Antibody mutations at the histidine face of a yeast HPt domain

An exposed histidine, the kind that HPt domains use to relay a phosphoryl group, marked the site on this HPt domain-containing protein from Candida/Metschnikowiaceae. Around it, helices presented a mix of hydrophobic and charged side chains.

Target sequence: MSQEQKEKLEKSGLVEWSVFSELVAMDEDEEEFSKGLCQTFVNQFKETAQEIDDNLKSKNLEKLSSLGHYLKGSAAALGLKSISTQCERIQNYGHRVNFDNFKPEKDVDEETDEFWITLIQDAVNKAKSGFEESKAALDEYFEDEL

Starting antibody Fv: VH: QVQLVQSGAEVKKPGSSVKVSCKASGYTFSIFQIHWVRQAPGQGLEWIGYISLLFDDIEYNQKFKDKATITADESTNTAYMELSSLRSEDTAVYYCARTLLGVEYWGQGTLVTVSS VL: DIQMTQSPSTLSASVGDRVTITCSASSSGVLFHWYQQKPGKAPKLLIYTASKLASGVPARFSGSGSGTEFTLTISSLQPDDFATYYCHQVYFDQRTFGQGTKVEVK

Computed backbone of the complex, before any changes:
Amino acid sequence: MSQEQKEKLEKSGLVEWSVFSELVAMDEDEEEFSKGLCQTFVNQFKETAQEIDDNLKSKNLEKLSSLGHYLKGSAAALGLKSISTQCERIQNYGHRVNFDNFKPEKDVDEETDEFWITLIQDAVNKAKSGFEESKAALDEYFEDEL
Amino acid sequence: QVQLVQSGAEVKKPGSSVKVSCKASGYTFSIFQIHWVRQAPGQGLEWIGYISLLFDDIEYNQKFKDKATITADESTNTAYMELSSLRSEDTAVYYCARTLLGVEYWGQGTLVTVSS
Amino acid sequence: DIQMTQSPSTLSASVGDRVTITCSASSSGVLFHWYQQKPGKAPKLLIYTASKLASGVPARFSGSGSGTEFTLTISSLQPDDFATYYCHQVYFDQRTFGQGTKVEVK
């Protein structure tokens, strides 16, 4: 990738450059290593997001926590903080922990699973928005549709 | 040239401890999770736990919570697993592996033999 | 605790055979993988996320399944494929291997 493309992605603020640049450095050892990891993440996010939506319908908090935990790690490893931050919320809310004291727009009884589902839905919506924005920047950086 | 090189075989007496090292090369240590897996002679694989430097996160298989201690030294790109209160049932080959999004690299394994 | 049960435990096969190994989990996990292991060697990731081939894995390997039931298929067994195969599930922060399936020469 050109120095111009690198600087554009770095200045976007969509990736934590200290993390992402180390993936790019691995391309010296394995051809298209960084692109391959990003492609894997894009595919995995789409599939896992569908599984999250299904478990929101069935209100399976424990499964939602596990799915959030998984995506949090994957996104963070690529430096995709806007996504990993929201996945951390999914993980904690699925364990019924309001670690960030987030207040839903609806007034929902905190002693119900509906409260936690409401908080997870907010995090999922924001993760999907972060994903769209991050994917667009990565598509431009790699000059390819991921 | 991605390598995980583990420390050599160990022979230990029951009740003692052992510390196995796993040195990473070729890749930045902090991005990958480092997992520990054991295989007793003629047996299957058992997951022991992992460390993630990105999250400062360490998790253990419930079976190994009071047996294993996983640490890492980022300055030397080395992960460690210490086993305490060794018993003959702890005789196994111990592997480290690093993983990220479907990419995995495994160490060569370290045989730990516990006998009197 | 999650339990993973593979079937069969041992399978005798010839070069060219279609080989099918199944894995049943006591609970649905987040991720599911297949590993190949040859004697004296570390395990090798074969299939990740149920159906995706790891880098360098021949196309004769395929994986399928979801929830608690998963299948590894080798479409035409080759001499290099005689090995032990393990399923592996990630559930939350826990990981569990199946007991293994040894594929040996008939």
């Amino acid at each position: 990738m050109s120095q111009e493309q690198k600087e554009k992605l770095e200045k976007s603020g969509l990736v934590e450059w200290s993390v992402f640049s180390e993936l790019v450095a691995m391309d010296e050892d394995e051809e298209e290593f960084s692109k391959g990891l990003c492609q894997t993440f894009v595919n995995q996010f789409k599939e896992t997001a569908q599984e999250i939506d299904d478990n929101l319908k069935s209100k399976n908090l424990e499964k939602l926590s596990s799915l959030g935990h998984y995506l949090k790690g994957s996104a963070a490893a690529l430096g995709l903080k806007s996504i990993s931050t929201q996945c951390e919320r999914i993980q904690n809310y699925g364990h019924r922990v309001n670690f960030d004291n987030f207040k839903p727009e609806k007034d929902v009884d905190e002693e119900t699973d509906e409260f936690w589902i409401t908080l997870i839905q907010d995090a999922v919506n924001k993760a999907k928005s972060g994903f769209e924005e991050s994917k667009a920047a990565l598509d431009e950086y790699f000059e390819d549709e991921l | 040239q991605v390598q995980l090189v583990q420390s050599g075989a160990e022979v230990k007496k029951p009740g003692s401890s052992v510390k196995v090292s796993c040195k990473a090369s070729g890749y930045t240590f902090s991005i990958f999770q480092i997992h520990w897996v054991r295989q007793a002679p003629g047996q299957g694989l058992e997951w022991i736990g992992y460390i993630s430097l990105l999250f400062d996160d360490i998790e253990y298989n419930q079976k190994f919570k009071d047996k294993a201690t996983i640490t890492a030294d980022e300055s030397t790109n080395t992960a460690y697993m210490e086993l305490s209160s060794l018993r003959s049932e702890d005789t196994a080959v111990y592997y480290c592996a690093r993983t990220l999004l479907g990419v995995e690299y495994w160490g060569q394994g370290t045989l730990v033999t516990v006998s009197s | 605790d999650i339990q993973m049960t593979q079937s069969p435990s041992t399978l005798s096969a010839s070069v060219g055979d279609r080989v099918t190994i199944t894995c049943s989990a006591s609970s649905s996990g987040v991720l599911f993988h297949w590993y190949q292991q040859k004697p004296g060697k570390a395990p090798k990731l074969l299939i990740y996320t149920a159906s995706k081939l790891a880098s360098g894995v021949p196309a004769r390997f395929s994986g399928s399944g979801s929830g608690t039931e998963f299948t590894l298929t080798i479409s035409s067994l080759q001499p290099d494929d005689f090995a032990t195969y393990y399923c592996h599930q990630v559930y939350f922060d826990q990981r569990t291997f199946g007991q293994g399936t040894k594929v040996e020469v008939k």

Residues are numbered sequentially along each chain, not by an antibody scheme. All structures and outcomes were computed by comparing predicted interfaces, and none was measured.

The histidine was His69. At the start, heavy-chain CDR-H1 lay against target Glu22, Leu23 and Met26, CDR-H2 covered the stretch from Lys72 to Ala77, and CDR-H3 reached Leu37 and Phe41. The light-chain loops mainly followed the target helix from Glu62 to Tyr70. Each mutant was made from, and compared with, the best design so far, called the incumbent.

Light-chain F92E ranked higher than the start and became the incumbent. In CDR-L3, the phenylalanine had rested on target Ser65, Ser66 and His95, with a backbone hydrogen bond to Ser66. Glutamate kept only the packing against Ser66, while heavy-chain Phe32 shifted from target Met26 to Phe33. A polar side chain may have suited this polar patch, but the contacts alone did not explain the gain.

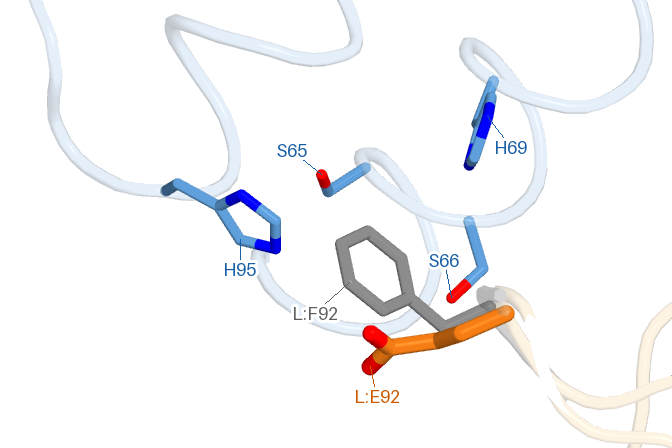
Light-chain F92E, with the old side chain in gray, the new one in orange, and target Ser65, Ser66, His69 and His95 in blue. Only one of the repeated predictions is pictured each time, with dashes for its possible hydrogen bonds; the text goes by what most predictions agree on, which may be fewer bonds.

Heavy-chain F32W with light-chain L31F and D93Q was predicted to diminish binding. The tryptophan in CDR-H1 reached target Met26 as well as Phe33, and the new light-chain residues kept their predecessors' partners, target Tyr70 and His69 respectively. Light-chain Ser28, however, lost its hydrogen bond to target Lys63. That may have contributed, though no single mutation could be blamed.

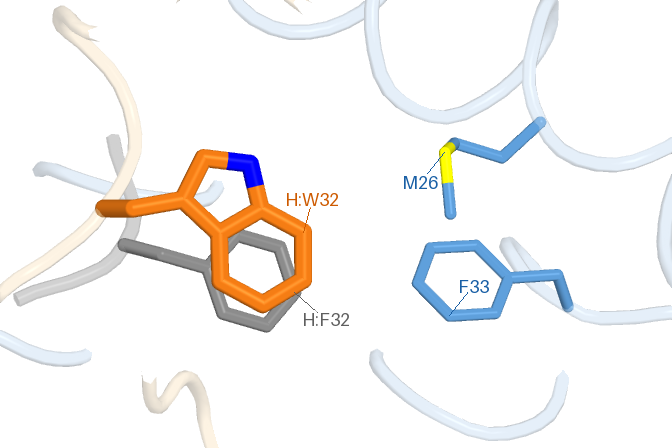
Heavy-chain F32W beside target Met26 and Phe33.

Heavy-chain L101T ranked far lower. From CDR-H3, the leucine had nestled among target Leu37, Thr40, Phe41, Ser74 and Leu78, a largely hydrophobic pocket between helices. With threonine, the antibody could not be placed reliably on the target. The shorter, more polar side chain probably failed to fill a pocket that anchored the complex.

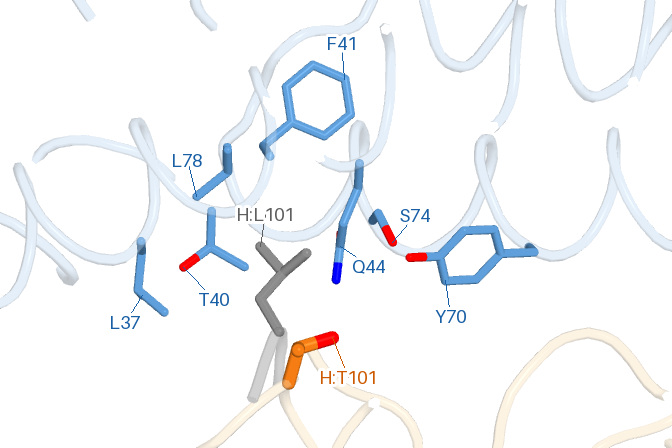
Heavy-chain L101T among target Leu37, Thr40, Phe41, Ser74 and Leu78.

Light-chain V30S was expected to hurt binding badly. The CDR-L1 valine had touched target Ser66, Leu67 and Tyr70, and serine no longer reached the tyrosine. Farther away, heavy-chain Phe32 left target Phe33, and heavy-chain Leu54 left target Ala77. Putting a small polar group against a partly hydrophobic surface plausibly loosened the fit.

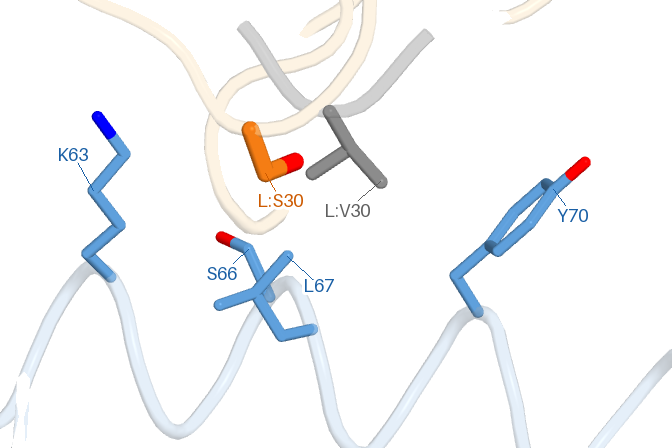
Light-chain V30S with target Lys63, Ser66, Leu67 and Tyr70.

Heavy-chain D57E left the ranking essentially unchanged and was not kept. Aspartate in CDR-H2 had made no lasting contact, whereas the longer glutamate formed a hydrogen bond to target His69 and a salt bridge with Lys72. The cost of taking charged groups out of water may have offset these new bonds.

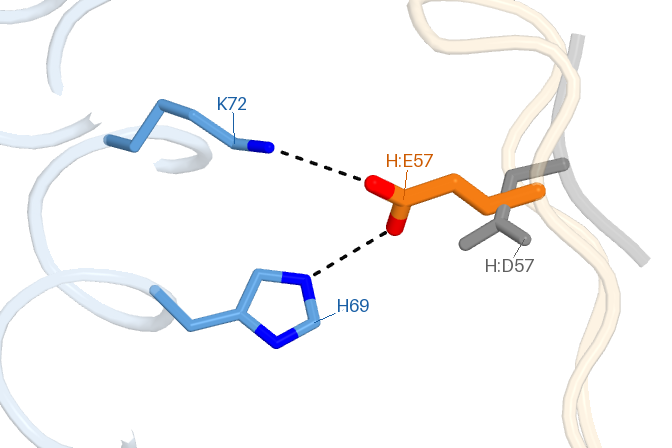
Heavy-chain D57E next to target His69 and Lys72.

With light-chain Y91G, predicted binding diminished. The CDR-L3 tyrosine had only grazed target Glu62, glycine made no consistent contact, and heavy-chain Phe32 came away from target Phe33. Since so little direct contact was lost, the ring may have mattered as a support for the loops, which flexible glycine could not provide.

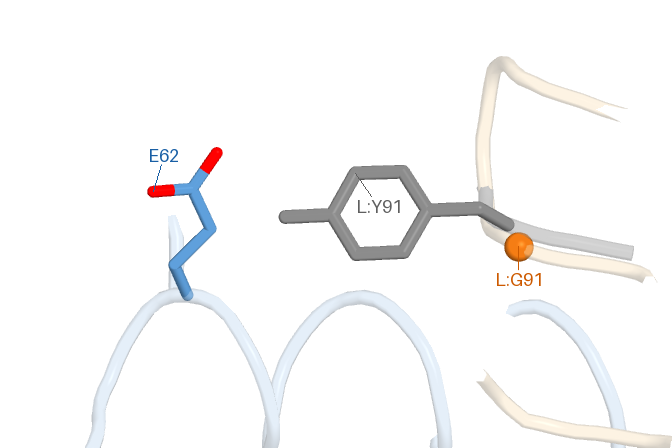
Light-chain Y91G near target Glu62.

The mutant pairing heavy-chain V103F with light-chain L31M ranked much lower. The valine had lain against target Leu37 and the leucine against target Tyr70, but no dependable complex emerged once they were replaced. Phenylalanine may have crowded CDR-H3, or methionine may have fitted the tyrosine less well; the effects could not be separated.

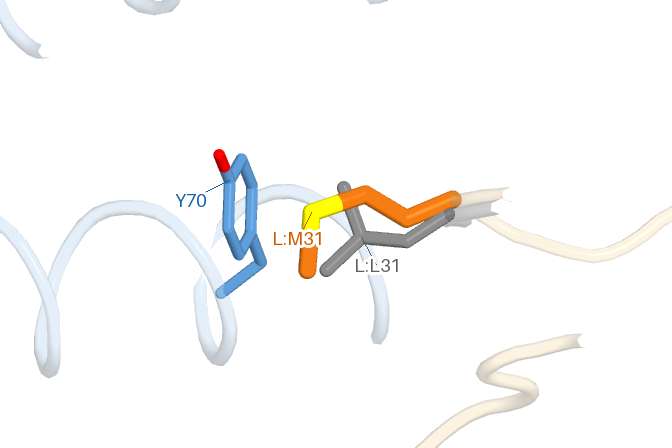
Light-chain L31M, overlaid on the incumbent's pose, beside target Tyr70.

Combining heavy-chain F55W with light-chain V30W and E92K was expected to hurt. Heavy-chain Trp55 stayed on target Lys72 and Gly73 but gave up Ala76. Light-chain Trp30 traded target Ser66 for a hydrogen bond to Glu51, and light-chain Lys92 hydrogen-bonded to Ser66. Despite some gains elsewhere, heavy-chain Ile31 and Leu101 lost target Leu23 and Phe41 respectively, and light-chain Ser28 lost target Lys63. The bulkier residues may have shifted the antibody at the expense of established packing.

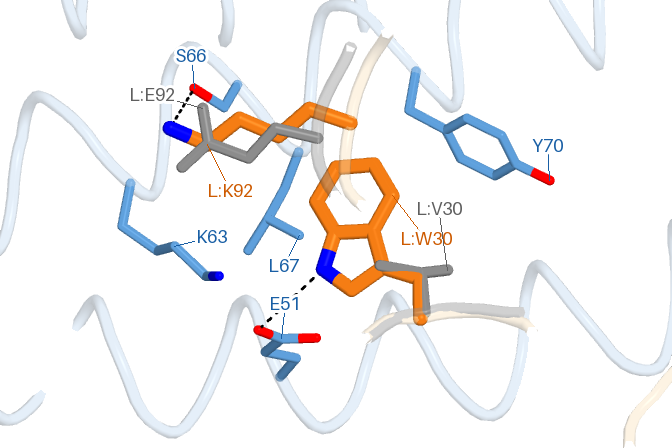
Light-chain V30W and E92K, with the incumbent overlaid on the mutant's pose, near target Glu51, Ser66, Leu67 and Tyr70.

Heavy-chain F32Y and L101N with light-chain G29Y were predicted to diminish binding sharply. The original residues had supplied, in turn, contact with target Phe33, the filling of the Leu37 pocket and a backbone hydrogen bond to Lys63. The mutant had no trustworthy placement. Polar asparagine in the pocket was a likely cause, given the threonine result, although either tyrosine could have added to the damage.

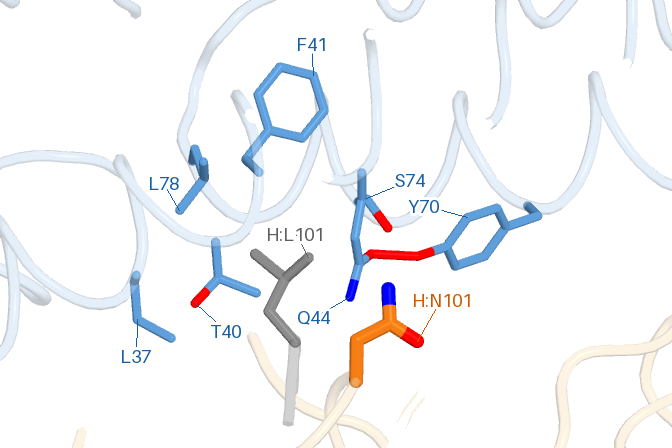
Heavy-chain L101N, overlaid on the incumbent's pose, among target Leu37, Thr40, Phe41, Ser74 and Leu78.

Light-chain Y48W ranked about level with the incumbent, which stayed in place. This framework tyrosine had just brushed target Thr40 and Gln44, and tryptophan settled against both. Hydrogen bonds also appeared from heavy-chain Tyr50 to target His69 and between light-chain Glu92 and target Ser66. Against that, Glu92 approached the like-charged target Glu62, heavy-chain Phe32 lost target Phe33, and light-chain Val30 lost target Tyr70. Gains and losses apparently cancelled.

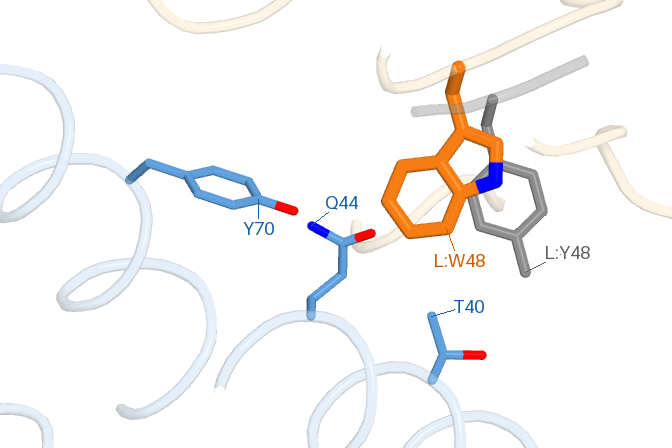
Light-chain Y48W with target Thr40, Gln44 and Tyr70.

A mutant carrying heavy-chain Y27F and F32V plus light-chain V30F ranked far lower. The heavy-chain rings had rested on target Ala25 and Phe33, and the light-chain valine on target Ser66, Leu67 and Tyr70. The new complex was too uncertain to interpret. The result fitted a preference for valine at light-chain position 30, but the CDR-H1 mutations could equally have been responsible.

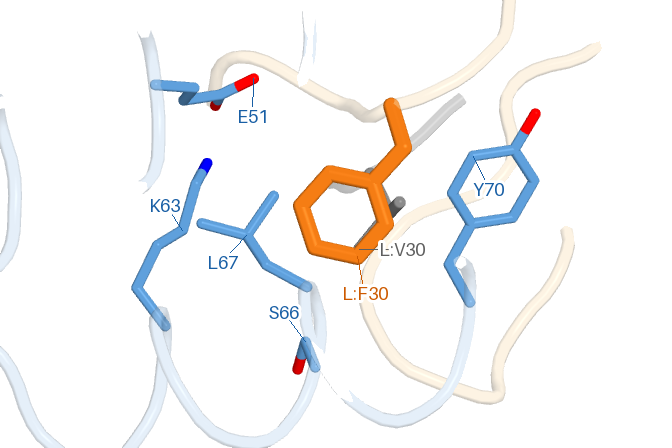
Light-chain V30F near target Glu51, Lys63, Ser66, Leu67 and Tyr70.

Heavy-chain F32I and L101Y, together with light-chain Y48F, were expected to hurt severely. Heavy-chain Phe32 had met target Phe33, Leu101 had occupied the target's hydrophobic pocket, and light-chain Tyr48 had made only glancing contact. No convincing arrangement was found for the mutant. Tyrosine was perhaps too large or too polar for the pocket, though it was not tested alone.

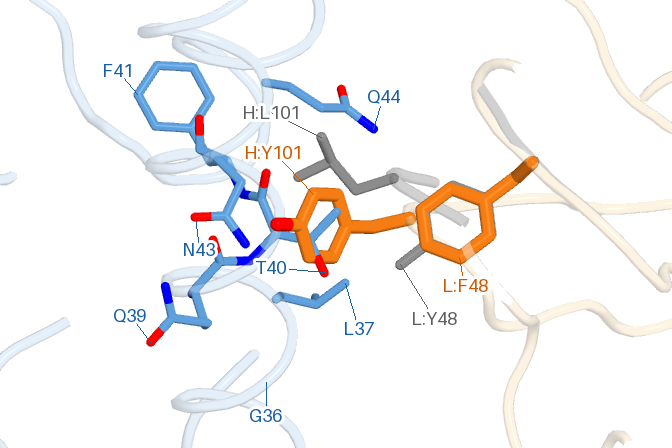
Heavy-chain L101Y and light-chain Y48F, overlaid on the incumbent's pose, with target Leu37, Thr40, Phe41 and Gln44.

Heavy-chain T28G with light-chain D93Y was predicted to boost binding, and this mutant became the incumbent. Threonine had leaned on target Glu22 and Met26, while glycine made a backbone hydrogen bond to Glu22. The tyrosine kept the aspartate's contact with target His69 and added a hydrogen bond to Gln91. Light-chain Glu92 gained a backbone hydrogen bond to target His69, heavy-chain Phe32 moved from target Phe33 back to Met26, and light-chain Val30 lost target Leu67. A ring tipped with a hydroxyl seemed well suited to spanning the histidine and glutamine, but the credit belonged to the pair of mutations.

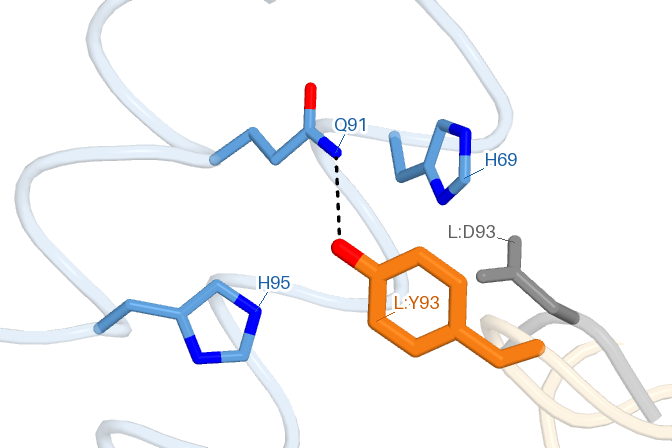
Light-chain D93Y beside target His69, Gln91 and His95.

Heavy-chain S52F, F55L and D57E together ranked higher and were carried forward. All lay in CDR-H2. Phenylalanine covered target Gly73, where serine had had no regular partner, and leucine kept target Lys72 and Ala76 while releasing Gly73. Glutamate again bonded to target His69 and Lys72, and now also lay against the histidine. Heavy-chain Ile31 gained target Ala77, and light-chain Val30 recovered target Leu67. Glycine leaves a flat spot on a helix, which the new ring may have covered better than the old one. Because D57E alone had been neutral earlier, the gain probably depended on the neighbouring mutations or on the combination.

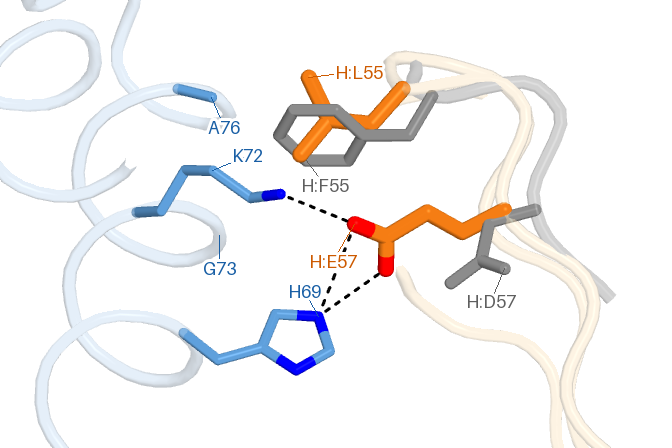
Heavy-chain F55L and D57E with target His69, Lys72, Gly73 and Ala76.

That mutant was the best design overall, ranking far higher than the start with a confidently predicted interface. It carried heavy-chain T28G, S52F, F55L and D57E, and light-chain F92E and D93Y.

Final antibody Fv: VH: QVQLVQSGAEVKKPGSSVKVSCKASGYGFSIFQIHWVRQAPGQGLEWIGYIFLLLDEIEYNQKFKDKATITADESTNTAYMELSSLRSEDTAVYYCARTLLGVEYWGQGTLVTVSS VL: DIQMTQSPSTLSASVGDRVTITCSASSSGVLFHWYQQKPGKAPKLLIYTASKLASGVPARFSGSGSGTEFTLTISSLQPDDFATYYCHQVYEYQRTFGQGTKVEVK

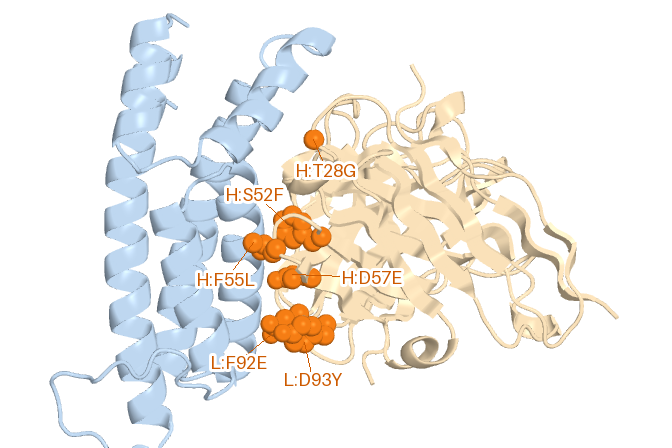
The whole final complex, with the target in pale blue, the antibody in pale orange and the side chains that differ from the start as orange spheres.

The predictions most clearly favored aliphatic side chains of modest size at two positions: heavy-chain Leu101 in the pocket lined by target Leu37, Phe41 and Leu78, and light-chain Val30 against target Ser66 and Leu67. They also favored, as part of a combined change, hydrophobic cover from heavy-chain Phe52 and Leu55 around target Gly73 and Ala76. Near target His69 they preferred side chains able to hydrogen-bond. Light-chain Glu92 ranked higher on its own and ended up bonded to target Ser65, His69, Gln91 and His95, whereas light-chain Tyr93 and heavy-chain Glu57 were favored only alongside other mutations, as was heavy-chain Gly28 at target Glu22.

The predictions argued against small polar residues at heavy-chain 101 or light-chain 30, and against glycine in place of light-chain Tyr91. Aromatic residues at the two aliphatic positions also looked risky, although they appeared only in combined mutants. Added contacts alone did not ensure a higher rank, and every mutant that gained ground left heavy-chain Leu101 and light-chain Val30 in place.